# Binder design review: a nanobody against ribosome-binding factor A

The target is ribosome-binding factor A from Bacteria division WOR-3.

Target sequence: MQYRERRVADAIRDIVADIILTKIADPGVGFVTVTRCSLSRDLRNATIYFSAMGDEEERQRSLAHLEHARGFIRHQLGLRLKMKFLPDIHFELDEILAQEQRIGKLLDELNPKPETEPQPGNEENN

Starting nanobody, numbered sequentially along the chain: EVQLVESGGGLVQPGGSLRLSCAASGSISSFYGLAWYRQAPGKGRELVAGIYSNGRTKYADSVKGRFTISRDNAKNTLYLQMNSLRPEDTAVYYCAFWRHRASRGLTYQYWGQGTLVTVSS

Backbone model:
Amino acid sequence: MQYRERRVADAIRDIVADIILTKIADPGVGFVTVTRCSLSRDLRNATIYFSAMGDEEERQRSLAHLEHARGFIRHQLGLRLKMKFLPDIHFELDEILAQEQRIGKLLDELNPKPETEPQPGNEENN
Amino acid sequence: EVQLVESGGGLVQPGGSLRLSCAASGSISSFYGLAWYRQAPGKGRELVAGIYSNGRTKYADSVKGRFTISRDNAKNTLYLQMNSLRPEDTAVYYCAFWRHRASRGLTYQYWGQGTLVTVSS
Repeated sequence: MQYRERRVADAIRDIVADIILTKIADPGVGFVTVTRCSLSRDLRNATIYFSAMGDEEERQRSLAHLEHARGFIRHQLGLRLKMKFLPDIHFELDEILAQEQRIGKLLDELNPKPETEPQPGNEENN
Repeated sequence: EVQLVESGGGLVQPGGSLRLSCAASGSISSFYGLAWYRQAPGKGRELVAGIYSNGRTKYADSVKGRFTISRDNAKNTLYLQMNSLRPEDTAVYYCAFWRHRASRGLTYQYWGQGTLVTVSS
């Protein structure tokens, strides 16, 4: 991903996370967190990856409800993000995050730490 | 690793109150979100209430105005104050915590074992 695409994707990730937290009242979304955003090279499609609390059925319900709210979320994104083209947004459960969670748990067991630096967005370091 | 232990469940009459506690084995101040879920017999698990690190709360419509989620960082404890209890609130209640770890935006979910709440006349 080129520098501009990464910056835009990070902005979309952070803005969409805030919209879900502050503007979405649908209880069917459940308790979710946006983990990353993948933006197409032409900047017209953005995939918002998220993690949802619960088992597989609960996670699929969260996905369905977020997809249903896609138009509203895109509208709210457009109020904050000034781009030549506002990307269409799509939601996916973060399957890569599940694999990295196992690795991260191992690393935490070997070297558990409190956070040490001011965070950009919702990242933690270790 | 963080361990979570719920307490405060029991048998109570309709209209009564209970306070659930979820004690964590470590600091809760670094968690992205803390929540209570419940599962009634024969039903799926559902979110009851959540509190995010920025202080915002979220409640299921069925419990708004009756339940209050709160946290005490000094005691590393999450609470659910349950008022005006109804028979349909009968369920096993679970606490659940989300932690973001540094590198790569990793998220961990921690769940307690559950505490039974029975609302029956």

Every structure, contact and ranking described here is computed; nothing has been measured in a binding experiment.

## 1. R104T/G105F

Two neighbours in the binder's CDR3 change together, and the double mutant ranks far better than the start. It becomes the best design so far. The starting design has no pose the model trusts, so there are no earlier contacts to compare. In the new pose, F105 lightly touches the target's I96, while T104 has no lasting contact. A plausible reason is that phenylalanine gives the loop a greasy side chain to set near isoleucine, where glycine had none. The two mutations were made together, so the credit cannot be divided between them.

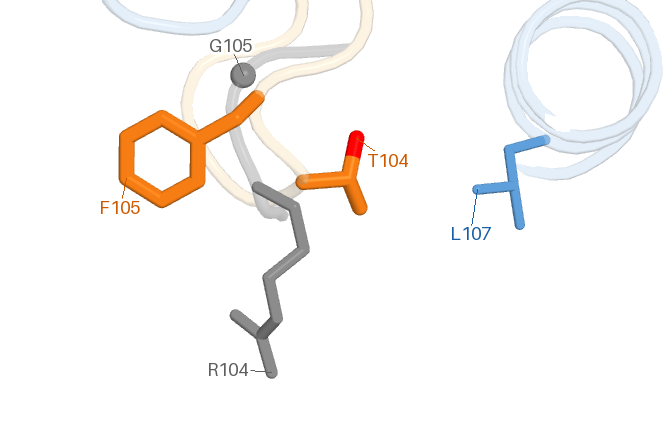
R104T/G105F on the binder, with the old side chains in gray, the new ones in orange and the target's L107 in blue. Throughout, dashed lines are the polar contacts of just the one model drawn; only those that persist from model to model count as bonds in the text.

## 2. W98M

This CDR3 mutation ranks better than the best design so far and is carried forward. Before it, W98 lies against the target's F31, V32, T33, S51, A52 and M53. Afterwards M98 keeps only F31, S51 and M53, and the binder's Y32 loses a hydrogen bond to T33. In return, the binder's A35 now rests on M53. On contacts alone this looks like a loss, so they do not account for the ranking. One possible reason is that methionine, slimmer and more flexible than tryptophan, still offers a hydrophobic side chain but is easier to accommodate.

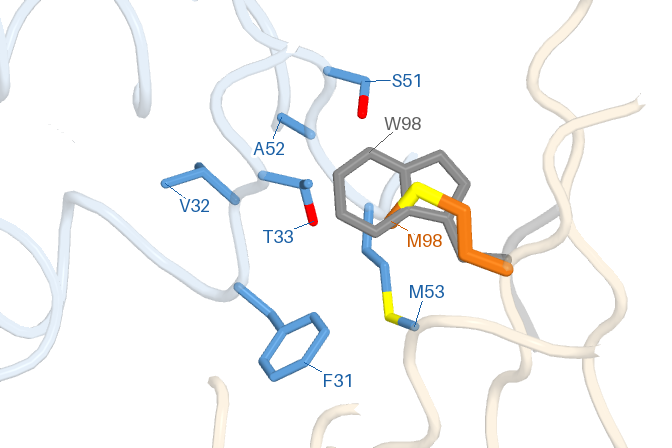
W98M on the binder, with the target's F31, V32, T33, S51, A52 and M53.

## 3. Y52W/T107Y

One mutation is in CDR2 and the other in CDR3. Together they are expected to enhance affinity, and the pair ranks better, so it joins the best design so far. At position 52 the tyrosine sits on the target's L21 and F31 and hydrogen-bonds to the backbone of V32. The tryptophan keeps both hydrophobic neighbours but bonds to T33 instead. At position 107, threonine and tyrosine both rest on S51. The pose shifts, and the binder's Q109 gives up a hydrogen bond to the backbone of A52. Larger aromatic surfaces may help here, but the listed contacts barely grow, and neither mutation was tried alone.

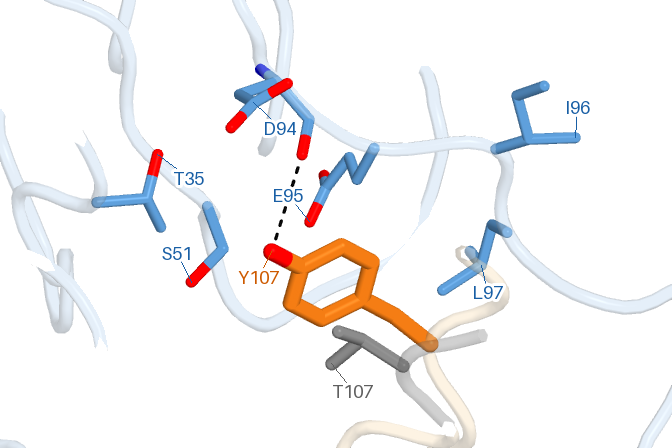
T107Y on the binder, with the target's T35, S51, D94, E95, I96 and L97.

## 4. L106F/Y108F

Both mutations fall in CDR3, on either side of Y107. The variant ranks far worse, and the best design so far stays as it was. In that design, L106 lightly touches the target's I96 and Y108 lightly touches A98. With the two phenylalanines, the model no longer settles on a credible placement, so there are no new contacts to read. Both changes are modest in chemical terms: a larger hydrophobic group at 106, and a lost hydroxyl at 108. The old contacts were slight too, and they do not explain so large a drop.

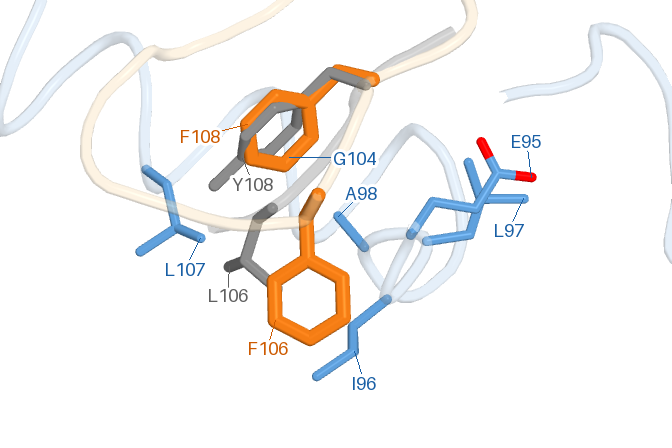
L106F/Y108F laid onto the earlier design's pose, with the target's E95, I96, L97, A98, G104 and L107.

## 5. L34A/L106F

Here a CDR1 leucine is trimmed to alanine while L106 again becomes phenylalanine. The result ranks far worse and is not kept. Locally little changes: A34 grazes the target's F31 and M53 where L34 grazed F31 alone, and F106 makes the same light contact with I96 as L106 did. The larger difference lies elsewhere. The pose moves, and the binder's K58 swaps its hydrogen bond to the backbone of G30 for bonds to the backbones of I20 and I24. That suggests the binder has settled differently on the target, though the contacts do not show which mutation is responsible.

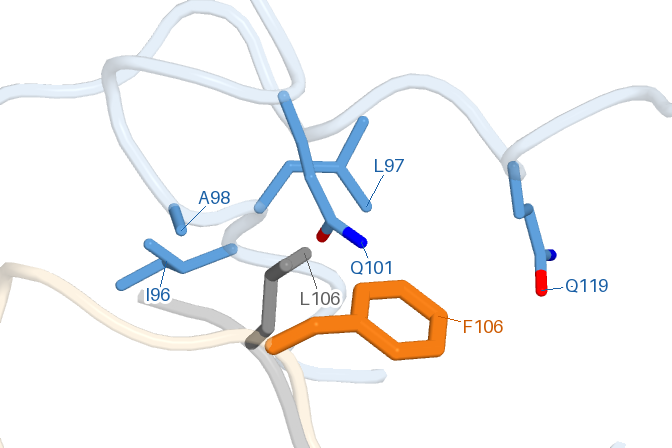
L106F from the L34A/L106F variant, with the target's I96, L97, A98, Q101 and Q119.

## 6. L106F

Made alone, this CDR3 mutation is predicted to reduce affinity, ranking far worse; L106 stays. Yet its local contacts improve. L106 only skims the target's I96, whereas F106 lies against E95 and L97. The whole pose shifts as well, so the cost may fall somewhere other than position 106, but the contacts do not reveal where.

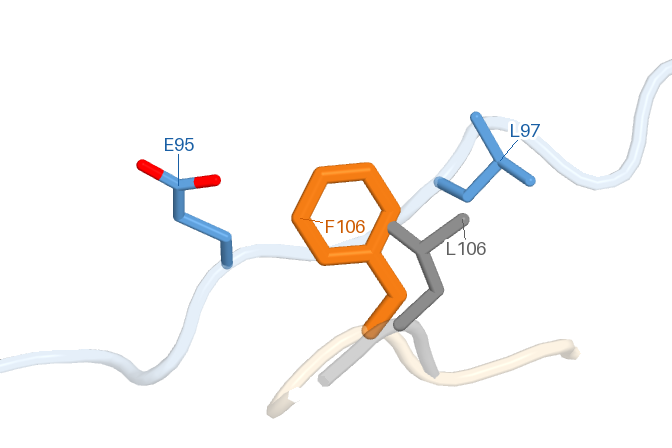
L106F on the binder, with the target's E95 and L97.

## 7. L34A/H100V

This pair joins the CDR1 trim to a CDR3 change from histidine to valine. It ranks far worse, leaving the best design so far in place. A34 touches the target's F31 as lightly as L34 did, and neither H100 nor V100 has a lasting contact. Around them, the pose shifts. K58 again trades the backbone of G30 for those of I20 and I24, Y32 loses its hydrogen bond to S51, and Q109 gains one to the backbone of A52. The direct contacts of the mutated residues do not explain the drop.

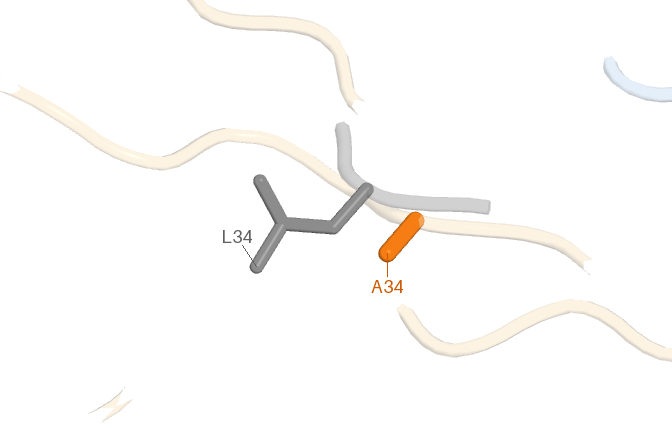
L34A on the binder, with no target residue close enough to be drawn.

## 8. W52Y/R56H

Both mutations are in CDR2, and together they rank far worse than the best design so far, which is retained. Y52 still sits on the target's L21 and F31, but its hydrogen bond moves from T33 to the backbone of V32. R56 had formed a salt bridge with D18 on a target helix; H56 keeps the contact with L21 but not the salt bridge. Histidine is mostly uncharged at neutral pH, so losing that charge pairing is a likely part of the cost. The binder's R101 gains a salt bridge with E115, which evidently does not compensate in the ranking. Neither mutation is isolated.

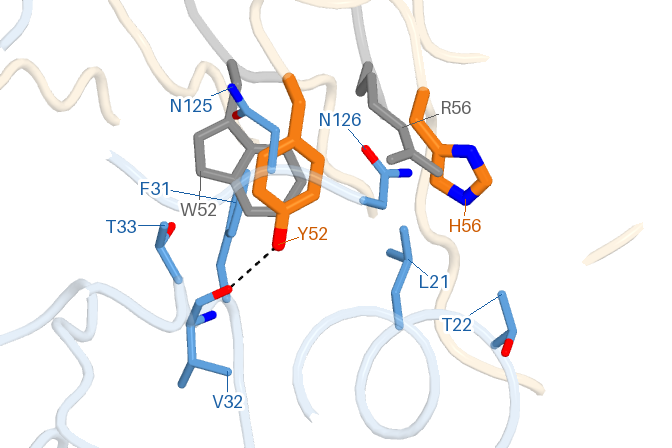
W52Y/R56H on the binder, with the target's L21, T22, F31, V32, T33, N125 and N126.

## 9. R101Y/Y107R

Two CDR3 positions change, one losing an arginine and the other gaining one. The variant ranks far worse and is dropped. Beforehand, R101 lightly touches the target's L107 and N111, and Y107 rests on S51. Afterwards there is no reliable pose to inspect. Replacing an aromatic ring with a long charged chain at 107 may be hard to accommodate, but R101Y could equally contribute.

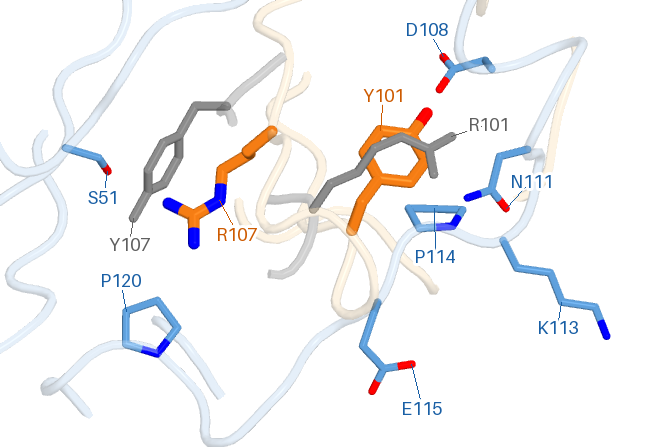
R101Y/Y107R laid onto the earlier design's pose, with the target's S51, D108, N111, K113, P114, E115 and P120.

## 10. W52N/K58V

This CDR2 pair is expected to reduce affinity and ranks far worse, so neither mutation is carried forward. W52 covers the target's L21 and F31 and hydrogen-bonds to T33. K58 also lies on L21, and its side chain bonds to the backbone of G30. The model finds no dependable pose for the variant. A likely reason is that asparagine lacks tryptophan's broad hydrophobic surface, while valine cannot make lysine's hydrogen bond. The pair leaves their separate effects unknown.

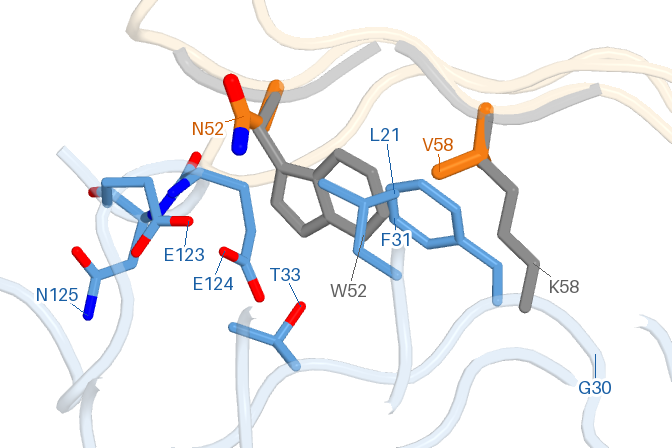
W52N/K58V laid onto the earlier design's pose, with the target's L21, G30, F31, T33, E123, E124 and N125.

## 11. G33N

This single CDR1 mutation ranks about the same as the best design so far, which is left unchanged. G33 only brushes the target's F31 and M53. N33 lies more firmly on F31 and adds a hydrogen bond to T33, as its polar side chain allows. The pose shifts, and the gains come with losses. W52 picks up a bond to the backbone of V32, M98 reaches F31 and H100 reaches T33, but Y32 loses its contact with T33 and its bond to S51, and A35 leaves M53. These exchanges may roughly cancel.

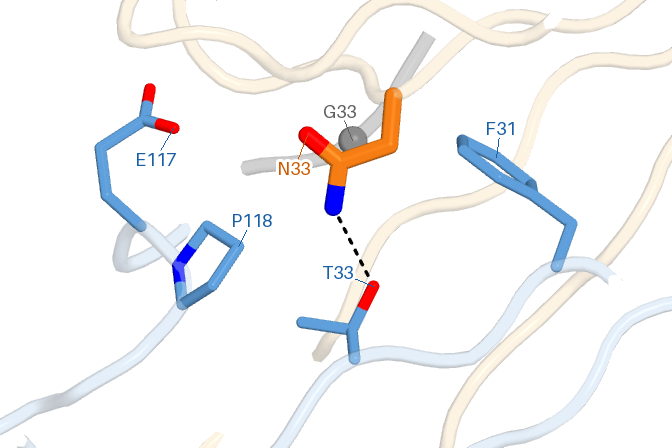
G33N on the binder, with the target's F31, T33, E117 and P118.

## 12. G33N/L106F

The CDR1 and CDR3 mutations are now combined. The pair ranks better and becomes the best design so far. N33 again lies on the target's F31 and hydrogen-bonds to T33, and F106 again rests on E95 and L97. W52 gains contact with T33 and a bond to the backbone of V32, while Y32 and A35 lose the same contacts as with G33N alone. Since G33N alone changes little and L106F alone ranks far worse, the benefit appears to depend on the combination. Perhaps N33 favours a pose in which the larger F106 is tolerated, though the contacts do not prove it.

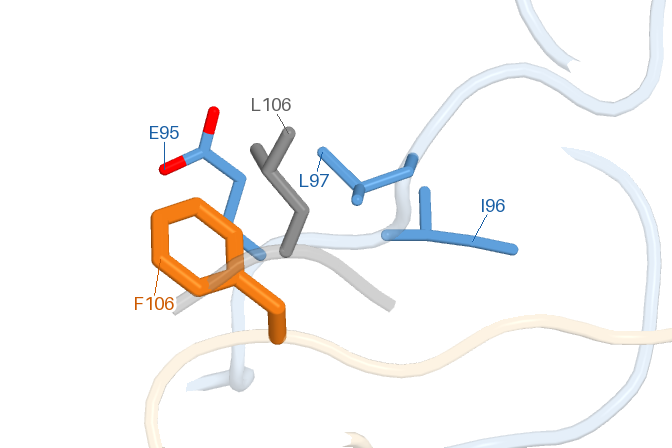
L106F from the G33N/L106F variant, with the target's E95, I96 and L97.

## 13. N54Q/Y110S

A CDR2 asparagine gains one carbon in its side chain, and a CDR3 tyrosine shrinks to serine. The variant ranks far worse and is rejected. Neither N54 nor Y110 has a lasting contact with the target, and the variant has no trustworthy pose, so contacts cannot explain the result. Losing the bulky ring at 110 might disturb the loop from within, but that remains a guess.

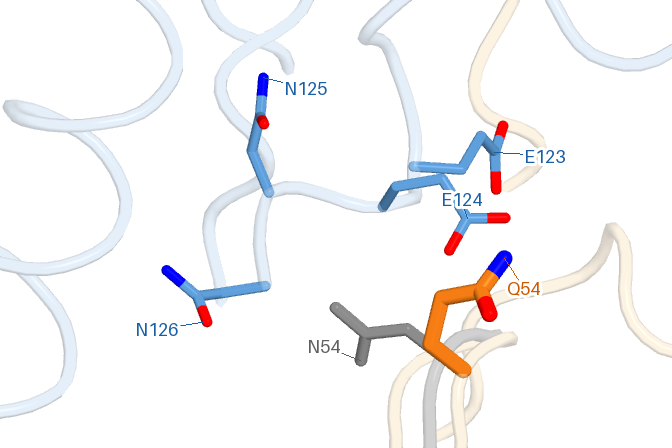
N54Q laid onto the earlier design's pose, with the target's E123, E124, N125 and N126.

## 14. H100N/Y107V

Both mutations are in CDR3, and the pair ranks far worse; the best design so far stands. In it, H100 lies on the target's T33, T35 and S51 and hydrogen-bonds to S51. Y107 covers S51, A52, D94, E95 and I96, its side chain bonds to the backbone of A52, and its own backbone pairs with E95 and L97. The variant yields no convincing pose. Valine has neither the ring nor the hydroxyl of tyrosine, which probably matters at such a well-used position, but the share due to H100N is unknown.

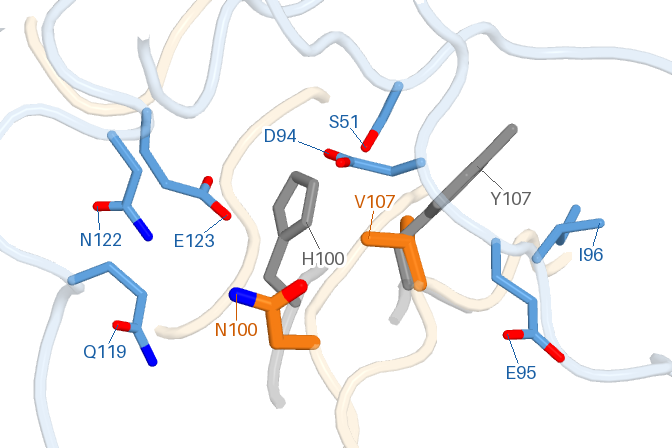
H100N/Y107V laid onto the earlier design's pose, with the target's S51, D94, E95, I96, Q119, N122 and E123.

## 15. N54Q/S103Y

N54Q returns, this time with a CDR3 serine enlarged to tyrosine. The pair ranks far worse, so the best design so far is unchanged. Neither N54 nor S103 has a steady contact with the target, and the model again offers no pose worth trusting. The bulk added at 103 may be unwelcome, but the contacts cannot confirm it or separate the two mutations.

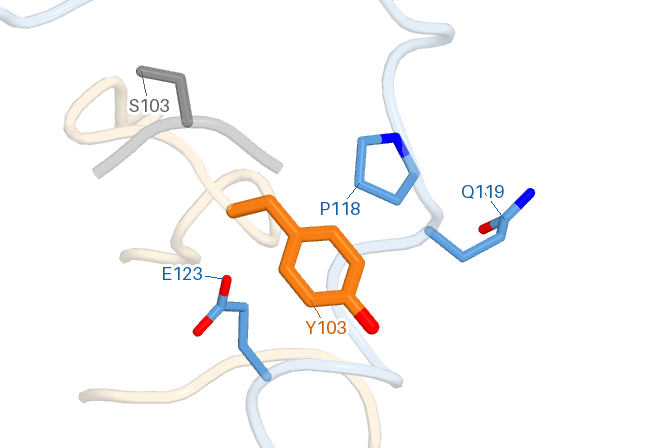
S103Y on the binder, with the target's P118, Q119 and E123.

## The final design

The overall best is the G33N/L106F design from step 12. It ranks far better than the start, and its predicted interface is confident.

Final sequence: EVQLVESGGGLVQPGGSLRLSCAASGSISSFYNLAWYRQAPGKGRELVAGIWSNGRTKYADSVKGRFTISRDNAKNTLYLQMNSLRPEDTAVYYCAFMRHRASTFFYYQYWGQGTLVTVSS

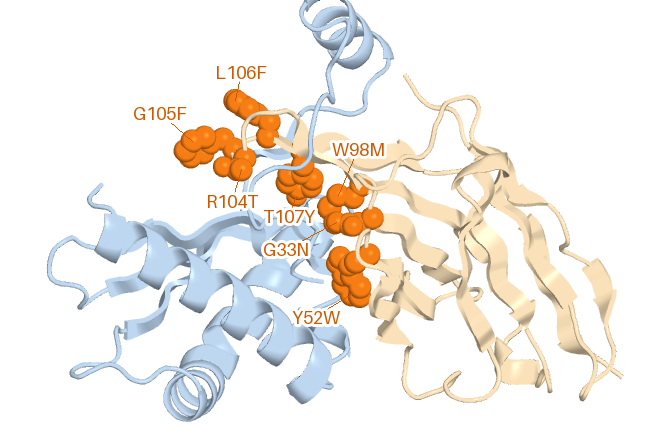
The whole final complex, with the target in pale blue, the binder in pale orange and the side chains that differ from the start as orange spheres.

## What this target wants from a binder

The predictions favor a largely hydrophobic surface laid over the target's strands, around F31 to T33, S51 to M53 and E95 to L97, with charged residues at the edges.

In CDR2, position 52 favors a large aromatic residue over L21 and F31. Tryptophan is in the best design, but its advantage over tyrosine was never isolated. An arginine at 56 suits D18, and a lysine at 58 suits L21 and the backbone of G30; replacements at both were tried only in pairs, and those pairs rank far worse. In the framework, R45 forms a salt bridge with E58 and is worth keeping, though it was never varied.

In CDR3, methionine at 98 is favored over tryptophan by a direct comparison. Tyrosine at 107 is the central contact, and the pairs that put arginine or valine there rank far worse. Phenylalanine at 106 is favored only alongside N33, so those two are best treated as a unit. H100 contributes contacts of its own, and both pairs that replace it fail in the ranking.

The predictions also advise caution at L34, N54, S103 and Y110. These have little or no contact with the target, yet every variant that changes them ranks far worse, always with another mutation present. A position that looks idle is not necessarily free to change.